Researcher: One loop glutamate on the target is ringed by antibody arginines in the starting model. The target is the SPP1 gp7 family phage head morphogenesis protein of Ligilactobacillus ruminis, or possibly one domain of it.

Target: MPTLPAHPNCRCALSAYWKDEKSNVEVARLKRKKNTEKRVTINKEKQRKLIAEFRKNGGKVWQDAEAEAYLKKKGANAIVLSEDLIALKNKPTISEVLEELYHVKQFRDGKIDLTNVSRYKAEIEAQNYLLSVKNLYNIPKEEILETKANLQYWKERLKNEKNRNY

Starting antibody Fv: VH: QVQLVQSGAEVKKPGSSVKVSCKVSGGSSSRFLLNWVRQAPGQGLEWMGRISPYAGLTNYAQKFQGRVTITADESTSTAYMELSSLRSEDTAVYYCARMGTGRRKDIWGQGTMVTVSS VL: DIQMTQSPSSLSASVGDRVTITCQASQDIGDDLNWYQHKPGKAPNLLISDATHLQTGVPSRFSGSGSGTHFTFTISSLQPEDIATYYCQHWDGPFRVTFGQGTKLEIK

The two are predicted to dock like this:
């Protein structure tokens, strides 16, 4: 399975780290270091409510110390592993949870394949979803700014991939 | 409708290896976790391991660690289970499956008979 | 390292009988226990998930109960098509699967 490039400020749900993109990600990560230090996390009760339907539909959450080590190794704050499995940090942000749940929906709807074009489109859809529900879930403004940056990143990746394939 | 279609029956000699395929039709193998389960004659169901094809993440039962390798080829939507150093007690029907939980129903392959004999 | 122990290992009953199979976990697993039916020549089939949740399309004569370490699977009125081996199954975390040793059900 080809590894997708990591994006500059990765909460990346679908991303598998791509080594050729590492230096750009490190530069962007350092540039946004202060914003990630203002990370607003959600408590266990809110997490439970958000994932309740996922669990009823057979979903499992990997969220122990091994999951955190895996996420750190992958350079991501959360990852969807299949239509029935997500990895989260013990104290995730609301955007991290909502994004992984949206990717679960994309998997279950048959929207995810392994082509770069499909993956970039799925990431764009997820960022637009987060923007569309920002007021409903009272998403913190720092997360909204990150979502907008991620949206621009994936749009550029999609544009570049379409040009390369022609 | 997602279906799991396995390769045909095999007869193998002790000491050799077998590689059973599991093709996902009607969907992508990247969607879900694929488990491998076997049943030897007169025995119960025995979990061997699993793969998350999207992430390339595998887990194996302790009993099979070192002899089993589970892989996936996403371009063909096919997973593989390879069991090496075969013994007569490895004679069994081998299944691939998305095992169910919650409201999610299980999906099983039709099974692959592997016979290990001299 | 969780072990699942089923009782009995085999069982004969008449059509119409109430059949009960138990599963004991080596430690508290909450409600994280599933029941599978396996008929010879066919793939296994999930009947009950999360101790009590009947899967879509499964006849209402099947039921499950219990939590913690003791679980019960019941067929309220045995039918000829219910001849099978029944397994309890547990997810040990999100990745590992453990089956009980099975209960072979036969019709008298």
């Amino acid at each position: 399975m080809p590894t997708l490039p990591a994006h500059p400020n990765c909460r990346c749900a679908l991303s598998a780290y791509w080594k050729d993109e590492k230096s750009n990600v490190e530069v962007a990560r350092l540039k946004r270091k202060k914003n990630t230090e203002k990370r607003v996390t959600i408590n266990k009760e809110k997490q439970r409510k958000l994932i309740a339907e996922f669990r009823k539909n057979g979903g499992k959450v990997w969220q122990d110390a091994e999951a955190e080590a895996y996420l750190k190794k992958k350079g991501a704050n959360a990852i969807v592993l299949s239509e029935d499995l997500i990895a989260l940090k013990n104290k995730p942000t609301i955007s991290e949870v909502l994004e992984e749940l949206y990717h679960v929906k994309q998997f279950r709807d048959g929207k995810i394949d392994l082509t770069n074009v499909s993956r970039y489109k799925a990431e764009i859809e997820a960022q637009n979803y987060l923007l569309s529900v920002k007021n409903l879930y009272n998403i913190p403004k720092e997360e909204i700014l990150e979502t907008k940056a991620n949206l621009q990143y994936w749009k550029e990746r999609l544009k570049n991939e379409k040009n390369r394939n022609y | 409708q997602v279906q799991l279609v396995q390769s045909g029956a095999e007869v193998k000699k002790p000491g050799s290896s077998v590689k059973v395929s599991c093709k996902v039709s009607g969907g992508s193998s990247s969607r879900f976790l694929l488990n491998w389960v076997r049943q030897a004659p007169g025995q119960g169901l025995e979990w061997m391991g699993r793969i998350s094809p999207y992430a390339g993440l595998t887990n194996y039962a302790q009993k099979f660690q070192g002899r089993v390798t589970i892989t996936a080829d996403e371009s063909t939507s096919t997973a593989y289970m390879e069991l090496s150093s075969l013994r007569s007690e490895d004679t069994a029907v081998y299944y691939c499956a998305r095992m169910g939980t919650g409201r999610r129903k299980d999906i099983w392959g039709q099974g692959t008979m592997v016979t290990v004999s001299s | 390292d969780i072990q699942m122990t089923q009782s009995p290992s085999s069982l004969s009953a008449s059509v119409g009988d109430r059949v009960t199979i138990t599963c004991q976990a080596s430690q508290d697993i909450g409600d994280d226990l599933n029941w599978y039916q396996h008929k010879p020549g066919k793939a296994p089939n999930l009947l009950i998930s999360d101790a009590t949740h009947l899967q879509t399309g499964v006849p209402s004569r099947f039921s499950g109960s219990g939590s913690g370490t003791h679980f019960t699977f019941t067929i309220s009125s045995l039918q000829p098509e219910d001849i099978a081996t029944y397994y309890c199954q547990h997810w040990d975390g999100p990745f590992r699967v453990t089956f009980g040793q099975g209960t072979k059900l036969e019709i008298k």

Modeller: That glutamate is E83. All structures and binding outcomes here are computed predictions, not measurements. Binder residues carry VH or VL, numbered sequentially along each chain; unlabelled residues are the target's.

Researcher: Is the design with VH F32D, A55G and R98S plus VL G93P worth pursuing?

Modeller: No, predicted binding is far worse, with no reliable pose. Originally, VH F32 rests against E83 and VH R98 forms a salt bridge with it. Removing a positive partner and adding an acid nearby could be costly, though no swap is isolated.

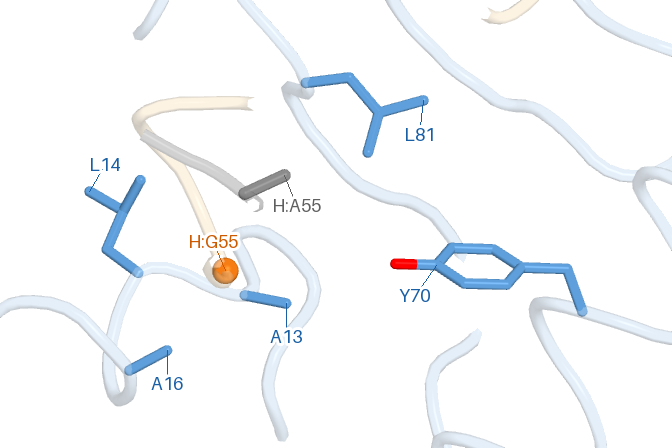
VH A55G near target Y70 and L81, with the old side chain gray, the new orange and target residues blue. These views use one predicted model apiece and draw its polar contacts as dashes; the text goes by what most predictions agree on, which may be fewer bonds.

Researcher: What consequence do VH P53A and VL T52S have?

Modeller: Predicted binding becomes stronger, making this the running best. Neither CDR2 position holds a steady contact before or after, so contacts don't explain the gain.

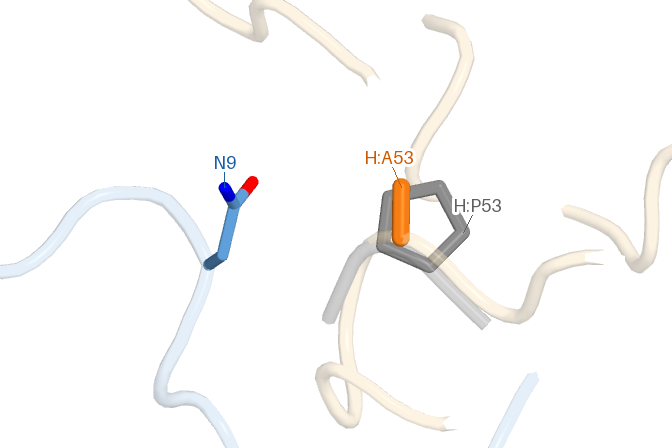
VH P53A near target N9.

Researcher: Would VH R31S and R103N raise or lower binding?

Modeller: Lower it, most likely. Both keep their backbone hydrogen bonds, but the pose shifts. VH 31, in CDR-H1, loses its E83 salt bridge and its hydrogen bond to the F107 backbone. VH 103, in CDR-H3, loses its E53 salt bridge and N57 hydrogen bond.

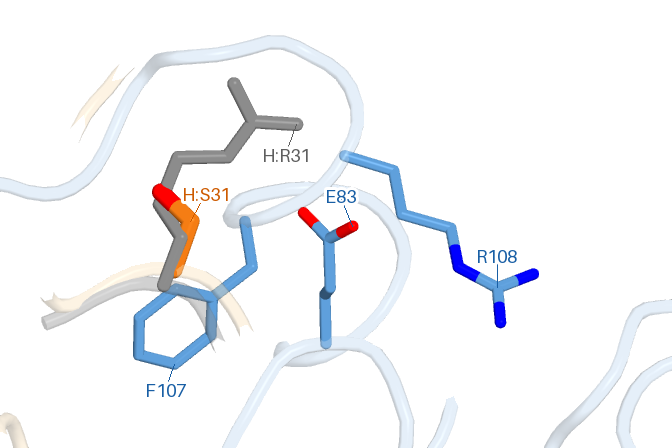
VH R31S with target E83, F107 and R108.

Researcher: Suppose we introduce VH F32L and R104L?

Modeller: Binding would probably weaken. VH L32 only grazes E83, where the ring lay against it. VH R104 pairs with E83 and D84, whereas leucine merely leans on D84, perhaps leaving those acids short of a polar partner.

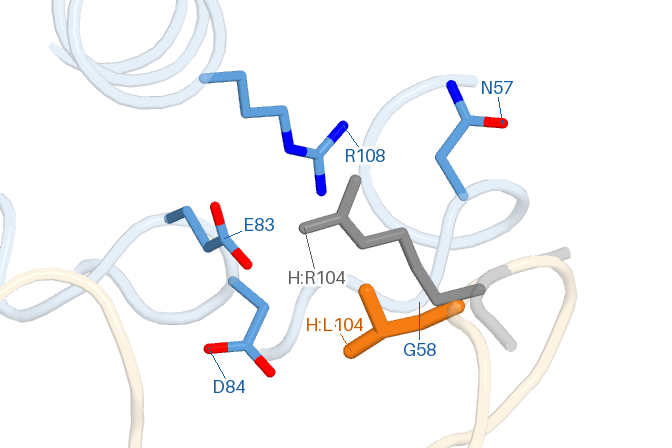
VH R104L with target N57, G58, E83, D84 and R108.

Researcher: Is VH R103S with VL D32E worth pursuing?

Modeller: No, it is predicted to bind worse. Serine hydrogen-bonds to K56 and N57 but cannot replace the E53 salt bridge. The pose moves, and the acid at VL 32 trades K60 for R55.

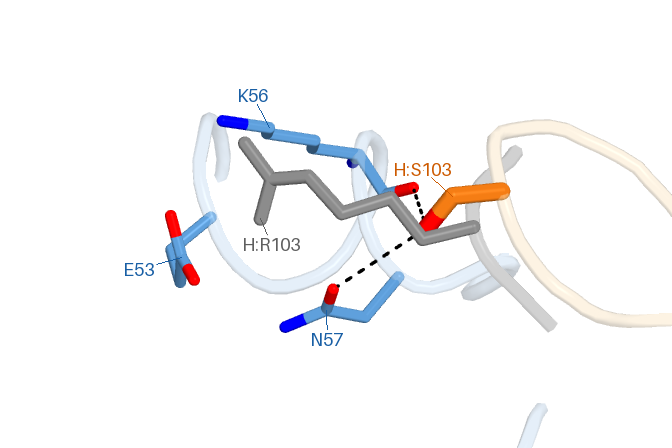
VH R103S with target E53, K56 and N57.

Researcher: What follows from VH F32L, R98G and R104V with VL G93S?

Modeller: Modelled binding becomes far weaker. All three VH positions lose their hold on E83, and in the shifted pose VH R103 leaves E53. VL S93 now touches W62, apparently little compensation.

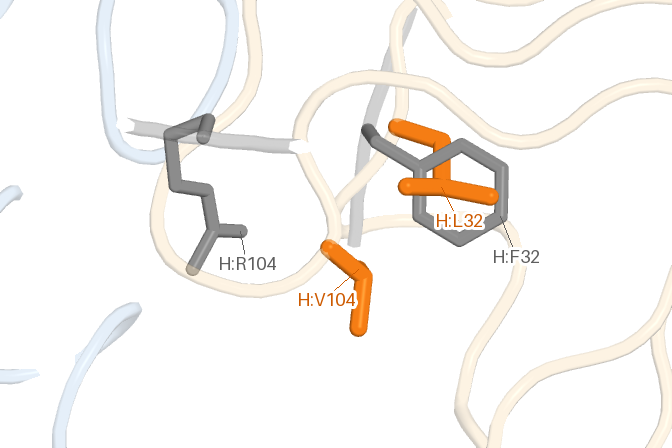
VH R104V and F32L, with the old binder overlaid on the new pose and no target residue close enough to draw.

Researcher: Would VH T101S and VL F95L raise or lower binding?

Modeller: Raise it, most likely, and both join the running best. VH 101 still sits against G58. VL 95, in CDR-L3, keeps W62 and exchanges L85 for E66, while VL D31 and D32 gain salt bridges to R55. Smaller side chains may let the loops settle closer.

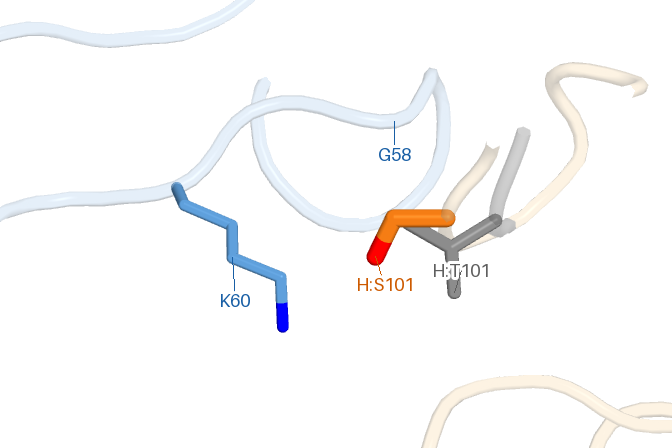
VH T101S with target G58 and K60.

Researcher: Suppose we add VH R31F and S101T?

Modeller: Binding would probably weaken greatly. The pose shifts, and phenylalanine keeps none of arginine's contacts with E83, F107 and R108. Threonine adds contacts at G58 and K60 and appears in earlier running bests, so I suspect the ring, which cannot donate side-chain hydrogen bonds.

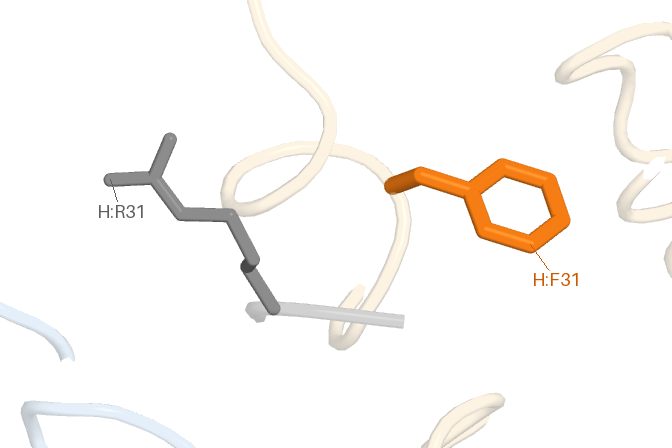
VH R31F, with the old binder overlaid on the new pose and no target residue near enough to show.

Researcher: Is VH S101R and R103G with VL P94S and L95F worth pursuing?

Modeller: No, the prediction is worse. VH R101 brings positive charge near R55 and K60, while VH G103 gives up E53 and N57. Both VL positions loosen their contact with W62. Any of these could contribute.

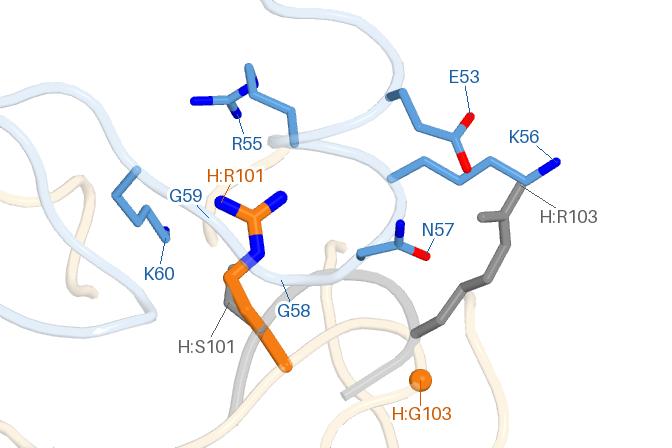
VH S101R and R103G beside target E53, R55, K56, G58 and K60.

Researcher: What do VH R98Q and G102R with VL D50E and P94G do?

Modeller: Predicted binding becomes weaker. VH 98 loses the E83 salt bridge, and VL 94 loses proline's fit against W62, L81 and L85. VH R102 and VL E50 hardly reach the target, and VH R103 again parts from E53.

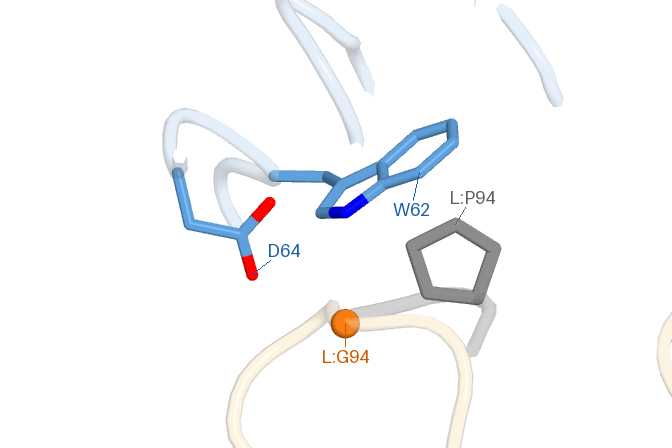
VL P94G near target W62 and D64, with the old binder overlaid on the new pose.

Researcher: Would VH Y54Q and A55I raise or lower binding?

Modeller: Lower it, most likely. VH Y54, in CDR-H2, nestles among W18, F107, I112 and L114; glutamine touches only A13. VH 55 meets L81 either way, so losing the ring from that hydrophobic patch is the likelier cause. VH R98 also loses its E83 bridge.

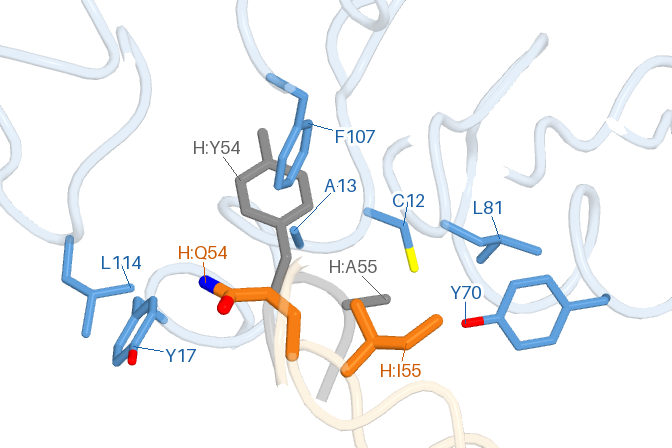
VH Y54Q and A55I with target A13, L81, F107 and L114.

Researcher: Suppose we try VH L33G and VL G93E?

Modeller: Probably little change, so the running best stands. Glycine gives up packing on S82 and L85, and glutamate lands near the acidic D64 and E66. The pose adjusts, with VL L95 reaching L85 and VH S101 hydrogen-bonding to K60, which may offset the losses.

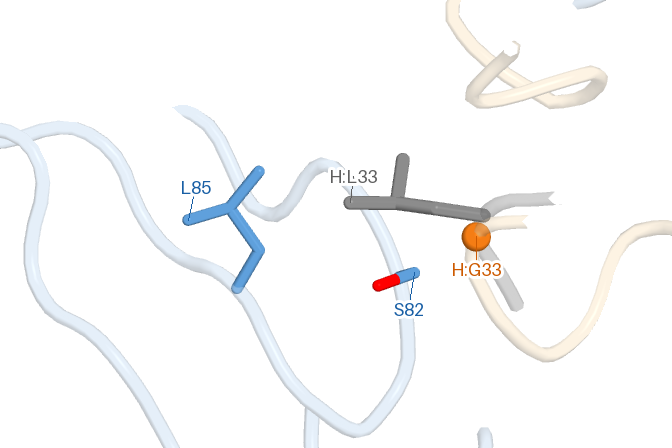
VH L33G with target S82 and L85.

Researcher: Is VH S29I, S30A and L57F with VL P94S worth pursuing?

Modeller: Yes, it is predicted to bind better and becomes the running best. VH F57 spans W62, Y70 and L81, where leucine reached only Y70, plausibly covering surface that VL 94 vacates. VH A30 meets L114, VH I29 makes no steady contact, and VL D50 gains a salt bridge to K60. The credit can't be divided.

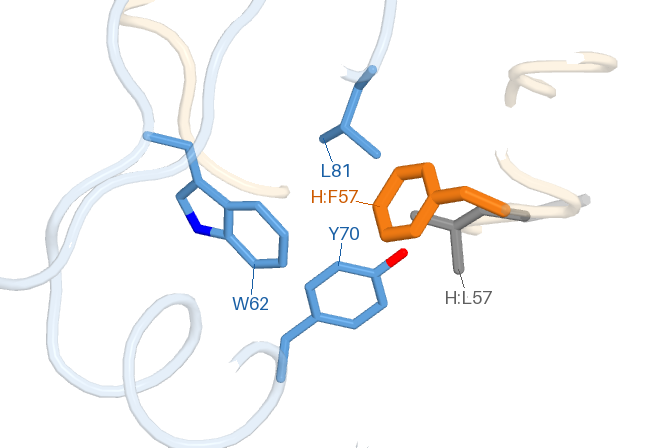
VH L57F with target W62, Y70 and L81.

Researcher: What consequence do VH R31K and VL G93L have?

Modeller: Computed binding becomes weaker. Lysine keeps the E83 salt bridge but loses the hydrogen bond to the F107 backbone, while VL 93 still only brushes the region around W62. The pose shifts, separating VH R104 from E83 and VH A30 from L114.

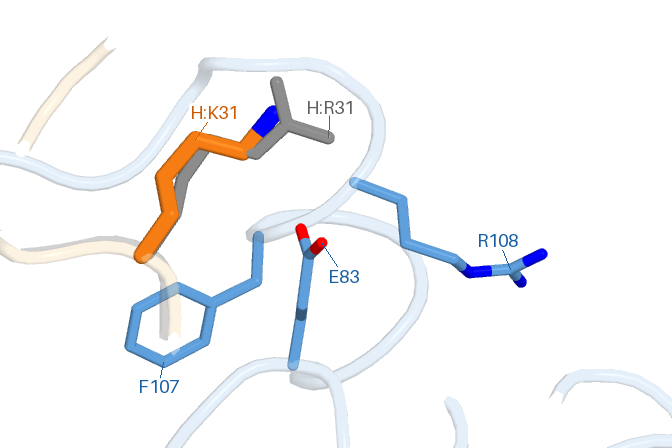
VH R31K with target E83, F107 and R108.

Researcher: Would VH S101T and R104F with VL G93E and L95F raise or lower binding?

Modeller: Lower it sharply, most likely. VH F104 lies against E83 without arginine's salt bridges, VH 101 loses its K60 hydrogen bond, and VH R103 leaves E53 and K56. VL E93 makes little contact, and broader packing by VL F95 apparently cannot compensate.

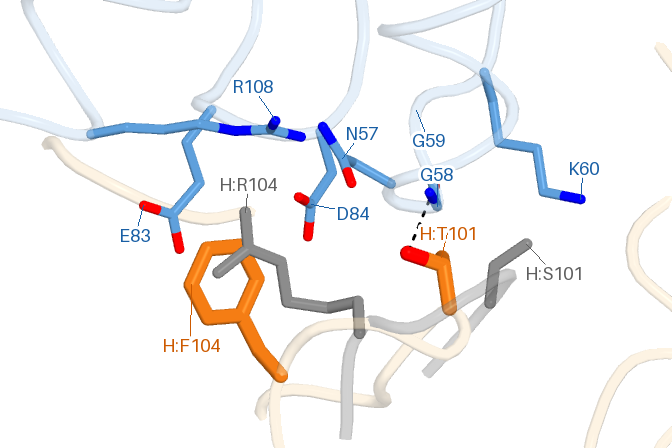
VH R104F and S101T with target G58, K60, E83 and D84.

Researcher: Suppose we introduce VH S28I and R31N?

Modeller: Probably little change, so neither is kept. VH 28 skims I112 either way. Asparagine loses the salt bridge but retains hydrogen bonds to the E83 and F107 backbones, suggesting that polar fit matters more than charge at VH 31.

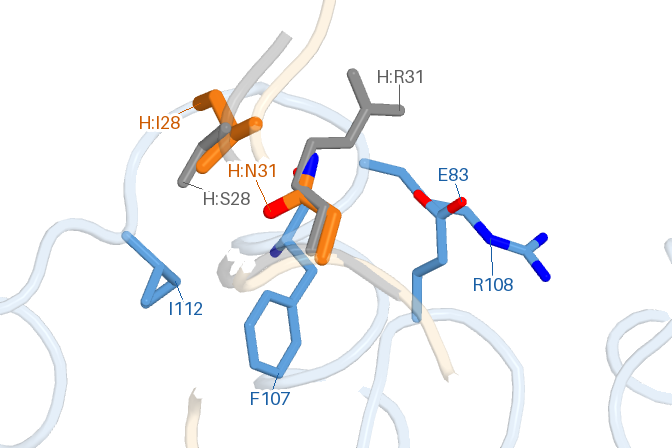
VH R31N and S28I with target E83, F107, R108 and I112.

Researcher: Is VH A53L with R104Q worth pursuing?

Modeller: Not for binding; the prediction is about unchanged. VH 53 stays at the edge of L114. Glutamine loses the E83 and D84 salt bridges, though VH R98 picks up D84, and VH R31 loses its F107 hydrogen bond. A polar side chain seems tolerable at VH 104, perhaps helped by no longer placing positive charge near R108.

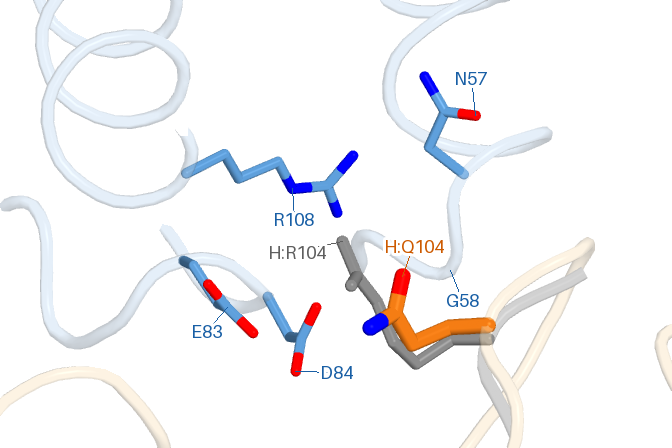
VH R104Q with target N57, G58, E83, D84 and R108.

Researcher: Which design is best overall?

Modeller: The one carrying VH S29I, S30A, P53A, L57F and T101S with VL T52S, P94S and F95L. Its modelled interface is confident, and its predicted binding is far better than the start's.

Final sequence: VH: QVQLVQSGAEVKKPGSSVKVSCKVSGGSIARFLLNWVRQAPGQGLEWMGRISAYAGFTNYAQKFQGRVTITADESTSTAYMELSSLRSEDTAVYYCARMGSGRRKDIWGQGTMVTVSS VL: DIQMTQSPSSLSASVGDRVTITCQASQDIGDDLNWYQHKPGKAPNLLISDASHLQTGVPSRFSGSGSGTHFTFTISSLQPEDIATYYCQHWDGSLRVTFGQGTKLEIK

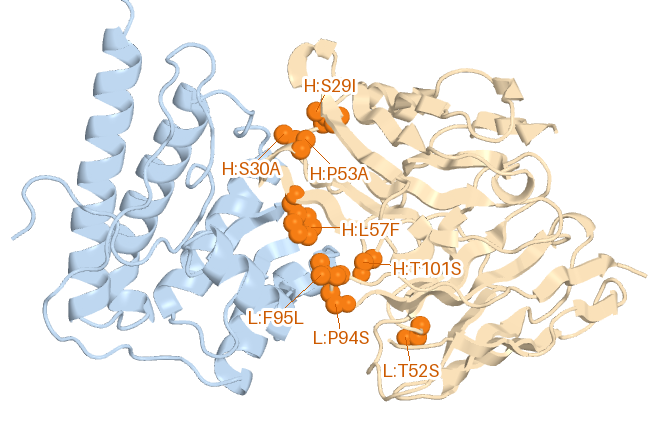
The final complex, target pale blue and binder pale orange, with changed side chains as orange spheres.

Researcher: What does this target want from a binder?

Modeller: The predictions favor polar partners around E83 and D84: arginine at VH 98, arginine or asparagine at VH 31, and arginine or glutamine at VH 104. They favor VH R103 reaching E53, and acids at VL 31, 32 and 50 facing R55 and K60. Aromatics suit the hydrophobic patches, with VH Y54 against F107 and L114 and VH F57 across W62, Y70 and L81. Serine at VH 101 and leucine at VL 95 fit alongside.

They disfavor hydrophobic residues at VH 31 or 104, and replacing VH F32, Y54, R98 or R103. Every design pairs several swaps, so these preferences remain inferences.